The starting design is a 113-residue nanobody (VHH) that meets its target through CDR2, CDR3 and part of the framework. The target is a molybdenum cofactor biosynthesis protein F N-terminal domain-containing protein from Gammaproteobacteria, possibly one domain of it. All structures and binding effects here are model predictions, and none is an experimental finding.

Target: MNIQRILLLVLALFISNANAAESELNELVEKTRKLNGTTISYEYTSGKAYNVKFEEAGVSYRYLTGSKPALWWGPFPYQAFEVEDNVFMAAWFEQGYGDYVTLLVNLNNNLLYGSAILRGEDVHFHGAKINTISRSKHAE

Starting design: EVQLVESGGGVVQPGGSLRLSCVASRIDFRARIMAWYRQTPGNQRDWLATILTNGYALYADSVKGRFTVSRDNAKNTVYLQMNSLRPEDTALYYCRDLDNNYWGQGTLVTVSS

Computed backbone of the complex, before any changes:
């Protein structure tokens, strides 16, 4: 085996290792649909409580402590990352209302953190306890 | 079709107690979020309490500490225990499955001295 074949084999190993590292990063930043089929209820420390469902068509929610707790808003298209196993960062824009919502949902410890800009002017930033979780078998 | 039948209303003096019942049929009751409302003449129905599938309860400020909602999934029944009743609690009381748009007949509670 001559030195050119050794150098080509060494170079192939470096290229393979670089491709593997890039592939791992791409998987870590890949968007997920695994929240599809998930419905949660959660209560912020303010006492305001919500029921949120994630579906292929989007995210819908209802305000459980409001005057019309049966009324669903949505669906709004959403995007999400699974930032660790069963920990999701999900975000959506509520077209027509001018609201932008981000939730960090930790299904391992039943905690949720919400960030929202309402009508482009009111910033909301709150933590919540997840009270119920329902998931379908069709999580992606 | 969903059926919701409220009962247990009646006439009671201020400071008294009543327990309302709501029997649900033709739904998978253990999977439903249930709620209680009340209505006075000329007004819309007011939300009072919500009970989640696991029995965790949420209350309107006006009834917190006086009313307790509970559920019995084996009997498809949700309850509202009302204590320290006041004349302003006089109303027609309804239960609701939050996943449908049906209302029962309601049960009347009258609190008068």
């Amino acid at each position: 085996m001559n030195i050119q074949r050794i150098l080509l084999l060494v170079l192939a190993l470096f290229i393979s290792n670089a491709n593997a590292a890039e592939s791992e990063l791409n998987e870590l930043v890949e968007k997920t649909r695994k929240l599809n089929g998930t419905t949660i209820s959660y209560e912020y420390t303010s006492g305001k409580a919500y029921n949120v469902k994630f579906e292929e068509a989007g995210v819908s929610y209802r305000y459980l402590t409001g005057s019309k707790p049966a009324l669903w808003w949505g669906p709004f298209p959403y995007q999400a990352f699974e930032v660790e196993d069963n920990v999701f960062m999900a975000a959506w824009f509520e077209q027509g209302y001018g609201d932008y919502v981000t939730l960090l949902v930790n299904l391992n410890n039943n905690l949720l953190y919400g960030s929202a800009i309402l009508r482009g002017e009111d910033v909301h930033f709150h933590g919540a306890k997840i009270n119920t979780i329902s998931r379908s078998k069709h999580a992606e | 079709e969903v059926q919701l039948v409220e009962s247990g209303g009646g006439v009671v003096q201020p400071g008294g107690s009543l327990r309302l019942s709501c029997v649900a049929s033709r739904i998978d009751f253990r999977a439903r979020i249930m709620a209680w409302y009340r209505q006075t003449p000329g007004n819309q129905r007011d939300w009072l309490a919500t009970i989640l599938t696991n029995g965790y309860a949420l209350y309107a400020d006006s009834v917190k500490g006086r009313f307790t909602v509970s559920r019995d999934n084996a009997k498809n029944t949700v309850y509202l225990q009302m204590n320290s009743l006041r004349p302003e609690d006089t109303a027609l009381y309804y239960c609701r499955d939050l996943d449908n748009n049906y209302w029962g007949q309601g049960t009347l509670v009258t609190v008068s001295s």

Numbering is sequential along each chain and follows no antibody scheme. The binder's CDR2 lies across the target's strands: Leu52 and Asn54 meet target Asn131 and Thr132, Tyr56 hydrogen-bonds to target Glu43, and Leu58 rests against target Ala49, Leu64 and Thr65. Framework residues Tyr37 and Trp47 and CDR3 Leu98 gather around Pro69 in a target loop, while binder Asp99 forms a salt bridge with target Arg62. Each design edits the binder and is compared with the parent, the best design up to that point.

Design 1 combines p.Ala31Thr in CDR1 with p.Leu58Tyr in CDR2, and it ranks higher than the start. Position 31 has no lasting target contact as either residue. Tyr58 keeps the leucine's contacts, extends to target Glu43 and hydrogen-bonds to target Asn131. Binder Trp47 also gains contact with target Ser67, and binder Leu52 with target Ser41. A ring with a polar tip plausibly suits this mixed surface, although the edits are not tested separately. Both carry forward.

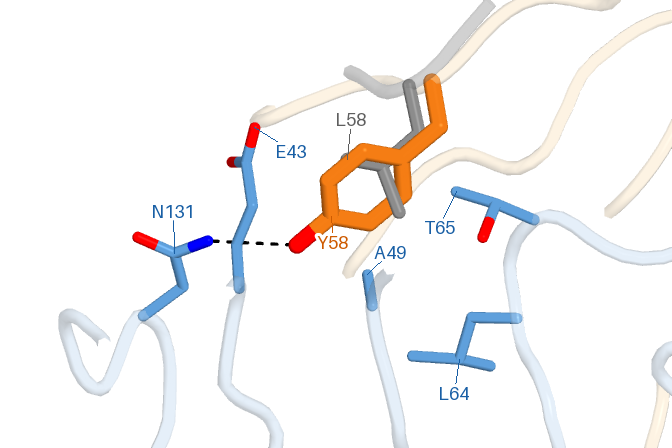
The p.Leu58Tyr edit, old side chain gray and new orange, with target Glu43, Ala49, Leu64, Thr65 and Asn131 in blue. Each close-up shows one of several predicted models, with close polar atoms joined by dashes; the text follows the consensus of the predictions, so the two can differ.

Design 2 makes p.Leu98Phe in CDR3, and predicted affinity is far lower. The parent's leucine fits against target Arg62, Pro69 and Ala70, with its backbone hydrogen-bonded to Arg62. The variant cannot be placed reliably on the target, perhaps because a rigid ring is too bulky here.

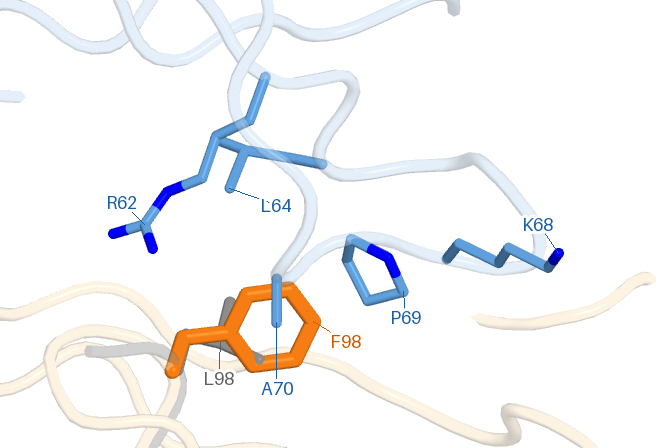
The p.Leu98Phe edit, overlaid on the parent's pose near target Arg62, Pro69 and Ala70.

Design 3, p.Thr53Val in CDR2, ranks lower. Threonine only grazes target Thr132, whereas the similarly shaped valine sits against it more fully. The added contact does not explain the loss, and the parent stays.

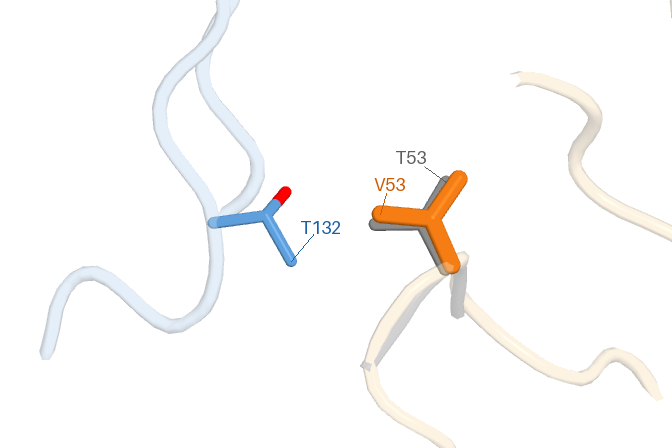
The p.Thr53Val edit beside target Thr132.

Design 4 pairs p.Leu52Asp with p.Tyr58Phe and is computed to be strongly unfavorable. No dependable pose emerges. Aspartate puts a charge where leucine lies against target Ser41 and Thr132, and phenylalanine lacks the hydroxyl that bonds to target Asn131. Either change could be responsible.

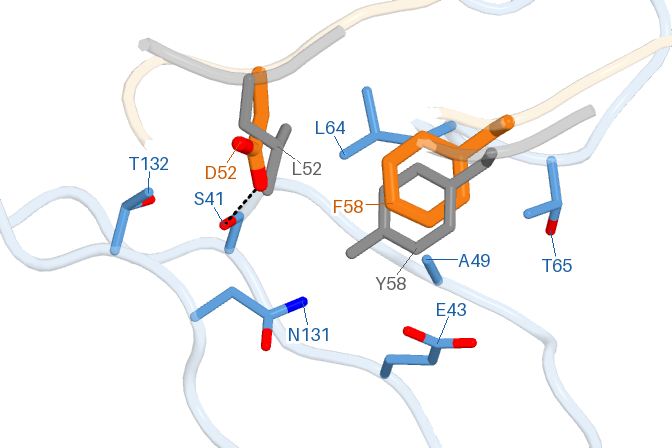
The p.Leu52Asp and p.Tyr58Phe edits among target Ser41, Glu43, Leu64, Asn131 and Thr132.

With p.Thr53Ser and p.Asp99Phe, design 5 ranks much lower, and its position on the target is uncertain. Serine trims a residue that scarcely reaches target Thr132, while phenylalanine removes the charge that pairs with target Arg62. The missing salt bridge is the likelier cause, but the edits are not separated.

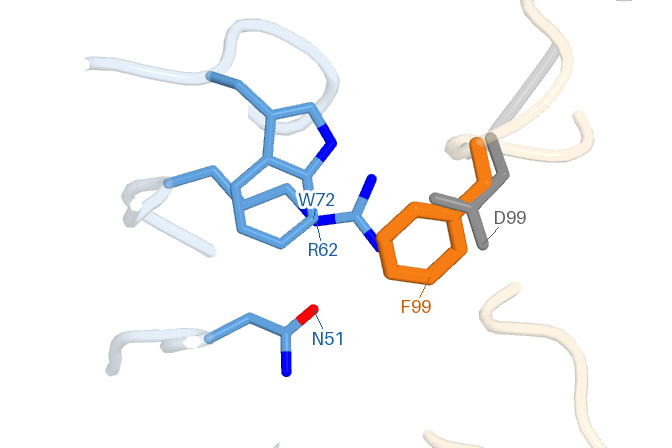
The p.Asp99Phe edit, overlaid on the parent's pose near target Asn51, Arg62 and Trp72.

Design 6 introduces p.Thr53Lys, and predicted affinity is much lower. The long, charged lysine brushes target Ile133 and Ser134 as well as Thr132, without engaging any firmly. Such faint contacts do not account for the drop. Threonine may instead help to shape CDR2.

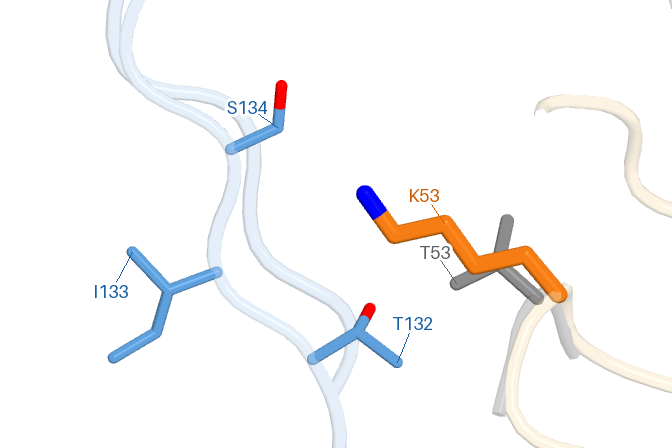
The p.Thr53Lys edit near target Thr132, Ile133 and Ser134.

In design 7, p.Tyr58Ile is computed to be highly unfavorable. The model finds no convincing placement. Isoleucine branches close to the backbone and has no polar tip, so it probably cannot span target Glu43, Ala49, Leu64 and Thr65 as tyrosine does, and it has no hydroxyl for target Asn131.

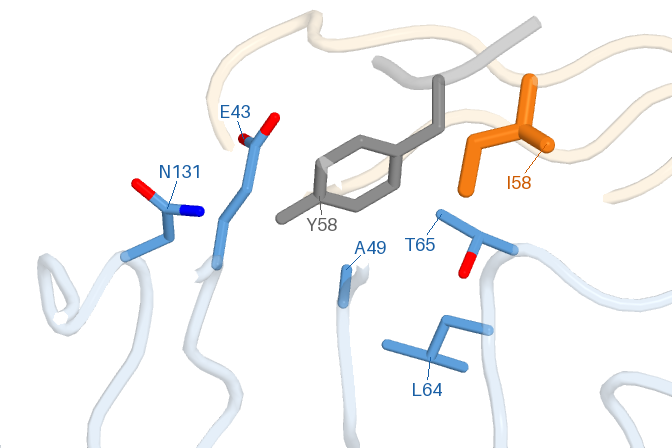
The p.Tyr58Ile edit with target Glu43, Ala49, Leu64, Thr65 and Asn131.

Design 8 carries p.Leu52Asn and ranks far lower, with an unsettled binding position. Asparagine is close to leucine in size but polar. Together with the aspartate in design 4, this suggests that the surface at target Ser41 and Thr132 prefers a nonpolar partner, despite its hydroxyl groups.

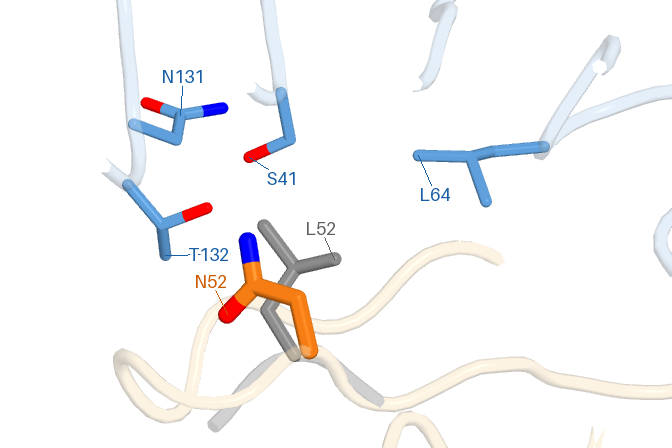
The p.Leu52Asn edit, overlaid on the parent's pose near target Ser41, Asn131 and Thr132.

For design 9, which joins p.Thr53Ile and p.Leu98Met, predicted affinity is far lower and no trustworthy pose results. Isoleucine adds nonpolar bulk near target Thr132. Methionine replaces the branched leucine with a flexible chain that may fit less snugly against target Pro69 and Ala70. Edits at each position have already fared poorly alone, so both may contribute.

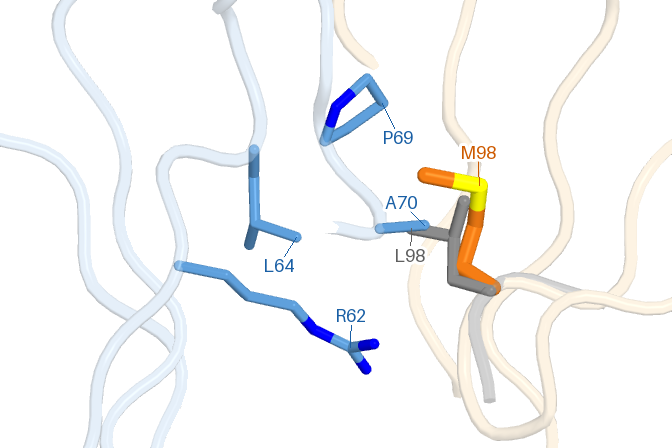
The p.Leu98Met edit, overlaid on the parent's pose near target Arg62, Pro69 and Ala70.

Design 10 brings together p.Asn54Thr and p.Tyr58Phe, and it ranks much lower. In the parent, Asn54 hydrogen-bonds to the backbone of target Asn131, and Tyr58 bonds to the same residue. The shorter threonine and the missing hydroxyl put both bonds at risk, which may be why the model cannot dock this variant with confidence. Neither edit is isolated.

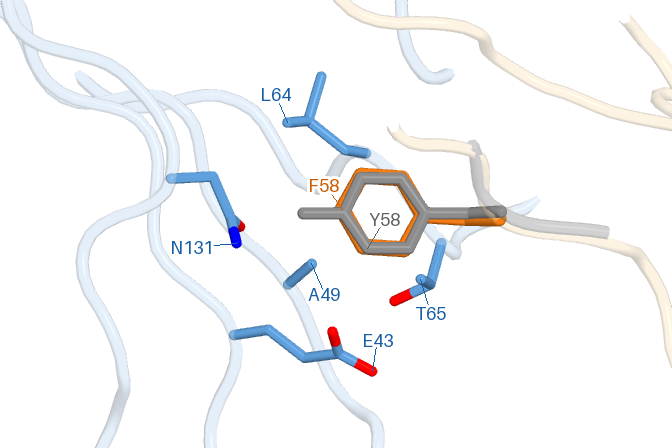
The p.Tyr58Phe edit with target Glu43, Ala49, Leu64, Thr65 and Asn131.

The edit in design 11, p.Tyr58Asn, is computed to be very unfavorable. Asparagine retains contact with target Thr65 but loses Glu43, Ala49, Leu64 and the hydrogen bond to Asn131. Polarity alone appears insufficient without tyrosine's length and broad face.

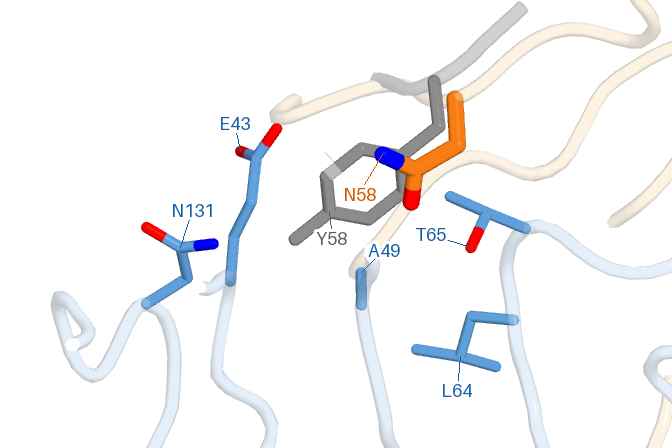
The p.Tyr58Asn edit with target Glu43, Ala49, Leu64, Thr65 and Asn131.

Design 12 makes p.Thr50Val in CDR2 and ranks higher. The parent's threonine hydrogen-bonds to the backbone of target Leu64. Valine gives up that bond and nestles against target Pro69, alongside binder Trp47 and Leu98. Nonpolar contact with the proline ring seems to be worth more than the bond, and this design becomes the parent.

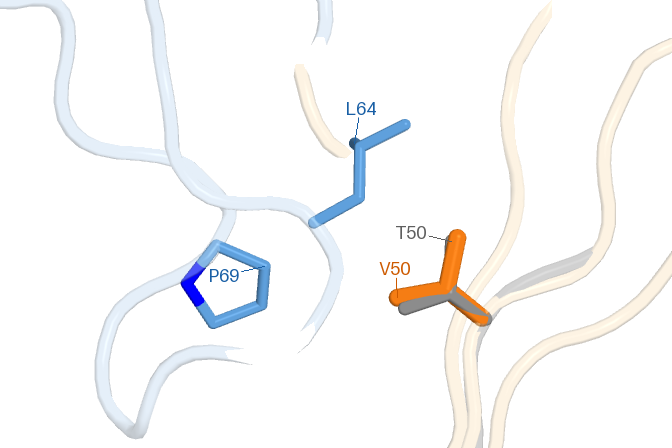
The p.Thr50Val edit beside target Leu64 and Pro69.

With p.Tyr56Thr and p.Asp99Trp in design 13, predicted affinity is much lower. The variant has no well-defined pose. Threonine is probably too short to keep tyrosine's hydrogen bond to target Glu43 or its contact with Asn131, and tryptophan cannot form the salt bridge to target Arg62. The loss cannot be assigned to one edit.

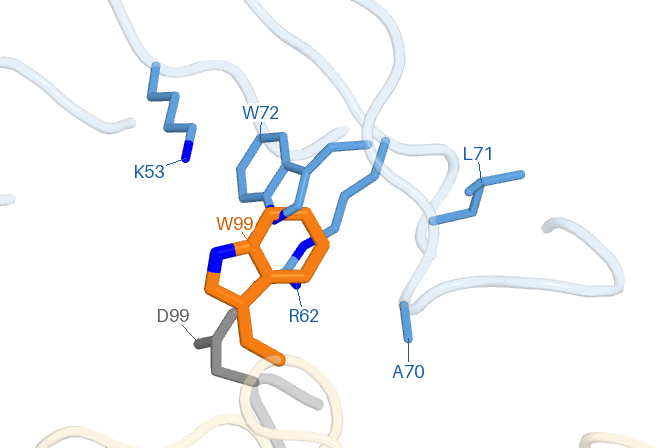
The p.Asp99Trp edit, overlaid on the parent's pose near target Lys53, Arg62 and Trp72.

In design 14, p.Tyr56Arg is computed to be favorable. Tyrosine's hydrogen bond to target Glu43 and contact with Asn131 give way to a salt bridge with Glu43, and binder Tyr58 now hydrogen-bonds to that glutamate too. Binder Leu52 loses touch with target Ser41, as does Tyr58 with target Leu64, but the charge pairing apparently outweighs this. The edit carries forward.

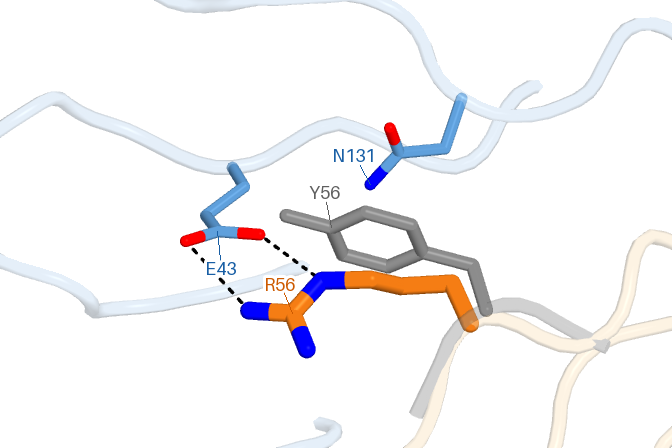
The p.Tyr56Arg edit beside target Glu43 and Asn131.

Design 15 combines p.Tyr58His with p.Arg96Lys in CDR3 and ranks far lower. Histidine still meets target Thr65 but loses contact with Ala49 and the hydrogen bonds to Glu43 and Asn131. Arg96 only skims target Ala70, and lysine makes no lasting contact. Binder Ile33 picks up target Leu64, but Val50 leaves target Pro69, Leu52 leaves Thr132, and Asn54 loses its bond to the Asn131 backbone. The shorter ring is the likelier cause of this wider loosening, though it is not tested alone.

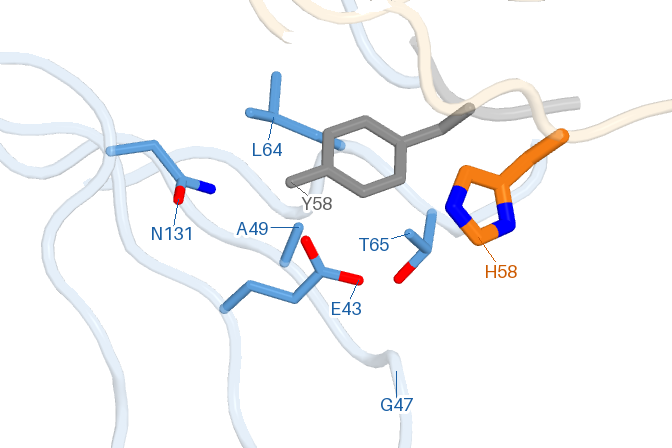
The p.Tyr58His edit with target Glu43, Ala49, Leu64, Thr65 and Asn131.

The best design overall is design 14, carrying p.Ala31Thr, p.Thr50Val, p.Tyr56Arg and p.Leu58Tyr. It ranks far higher than the start, and its predicted interface is moderately confident.

Final design: EVQLVESGGGVVQPGGSLRLSCVASRIDFRTRIMAWYRQTPGNQRDWLAVILTNGRAYYADSVKGRFTVSRDNAKNTVYLQMNSLRPEDTALYYCRDLDNNYWGQGTLVTVSS

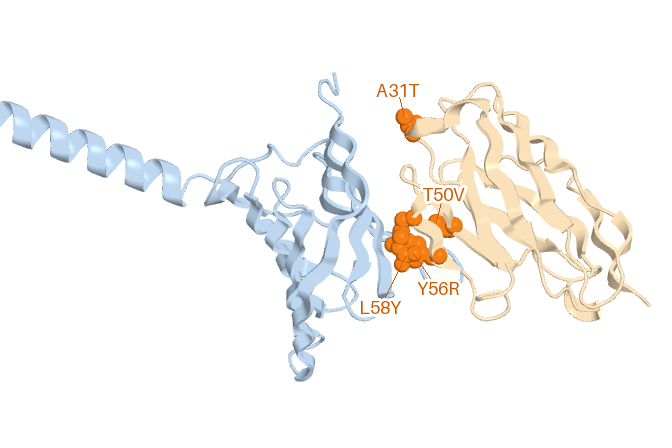
The final complex, with the target pale blue, the binder pale orange and the side chains that differ from the start as orange spheres.

Against this target, the predictions favor a nonpolar cluster around target Pro69, built from binder Trp47, Val50 and Leu98, with a charge pair on either side: binder Arg56 with target Glu43, and binder Asp99 with target Arg62. Position 58 does best as tyrosine, which covers target Ala49 and Thr65 while hydrogen-bonding to Glu43 and Asn131. Along the strand at target Asn131 and Thr132, they favor a nonpolar leucine at binder position 52, and keeping Thr53 and the hydrogen-bonding Asn54.

The predictions argue against polar residues at binder position 52, valine or lysine at 53, isoleucine or asparagine at 58, and phenylalanine at 98. Replacing Asn54, putting an aromatic ring in place of Asp99, or using phenylalanine or histidine at 58 also looks unpromising, though that evidence comes only from paired edits.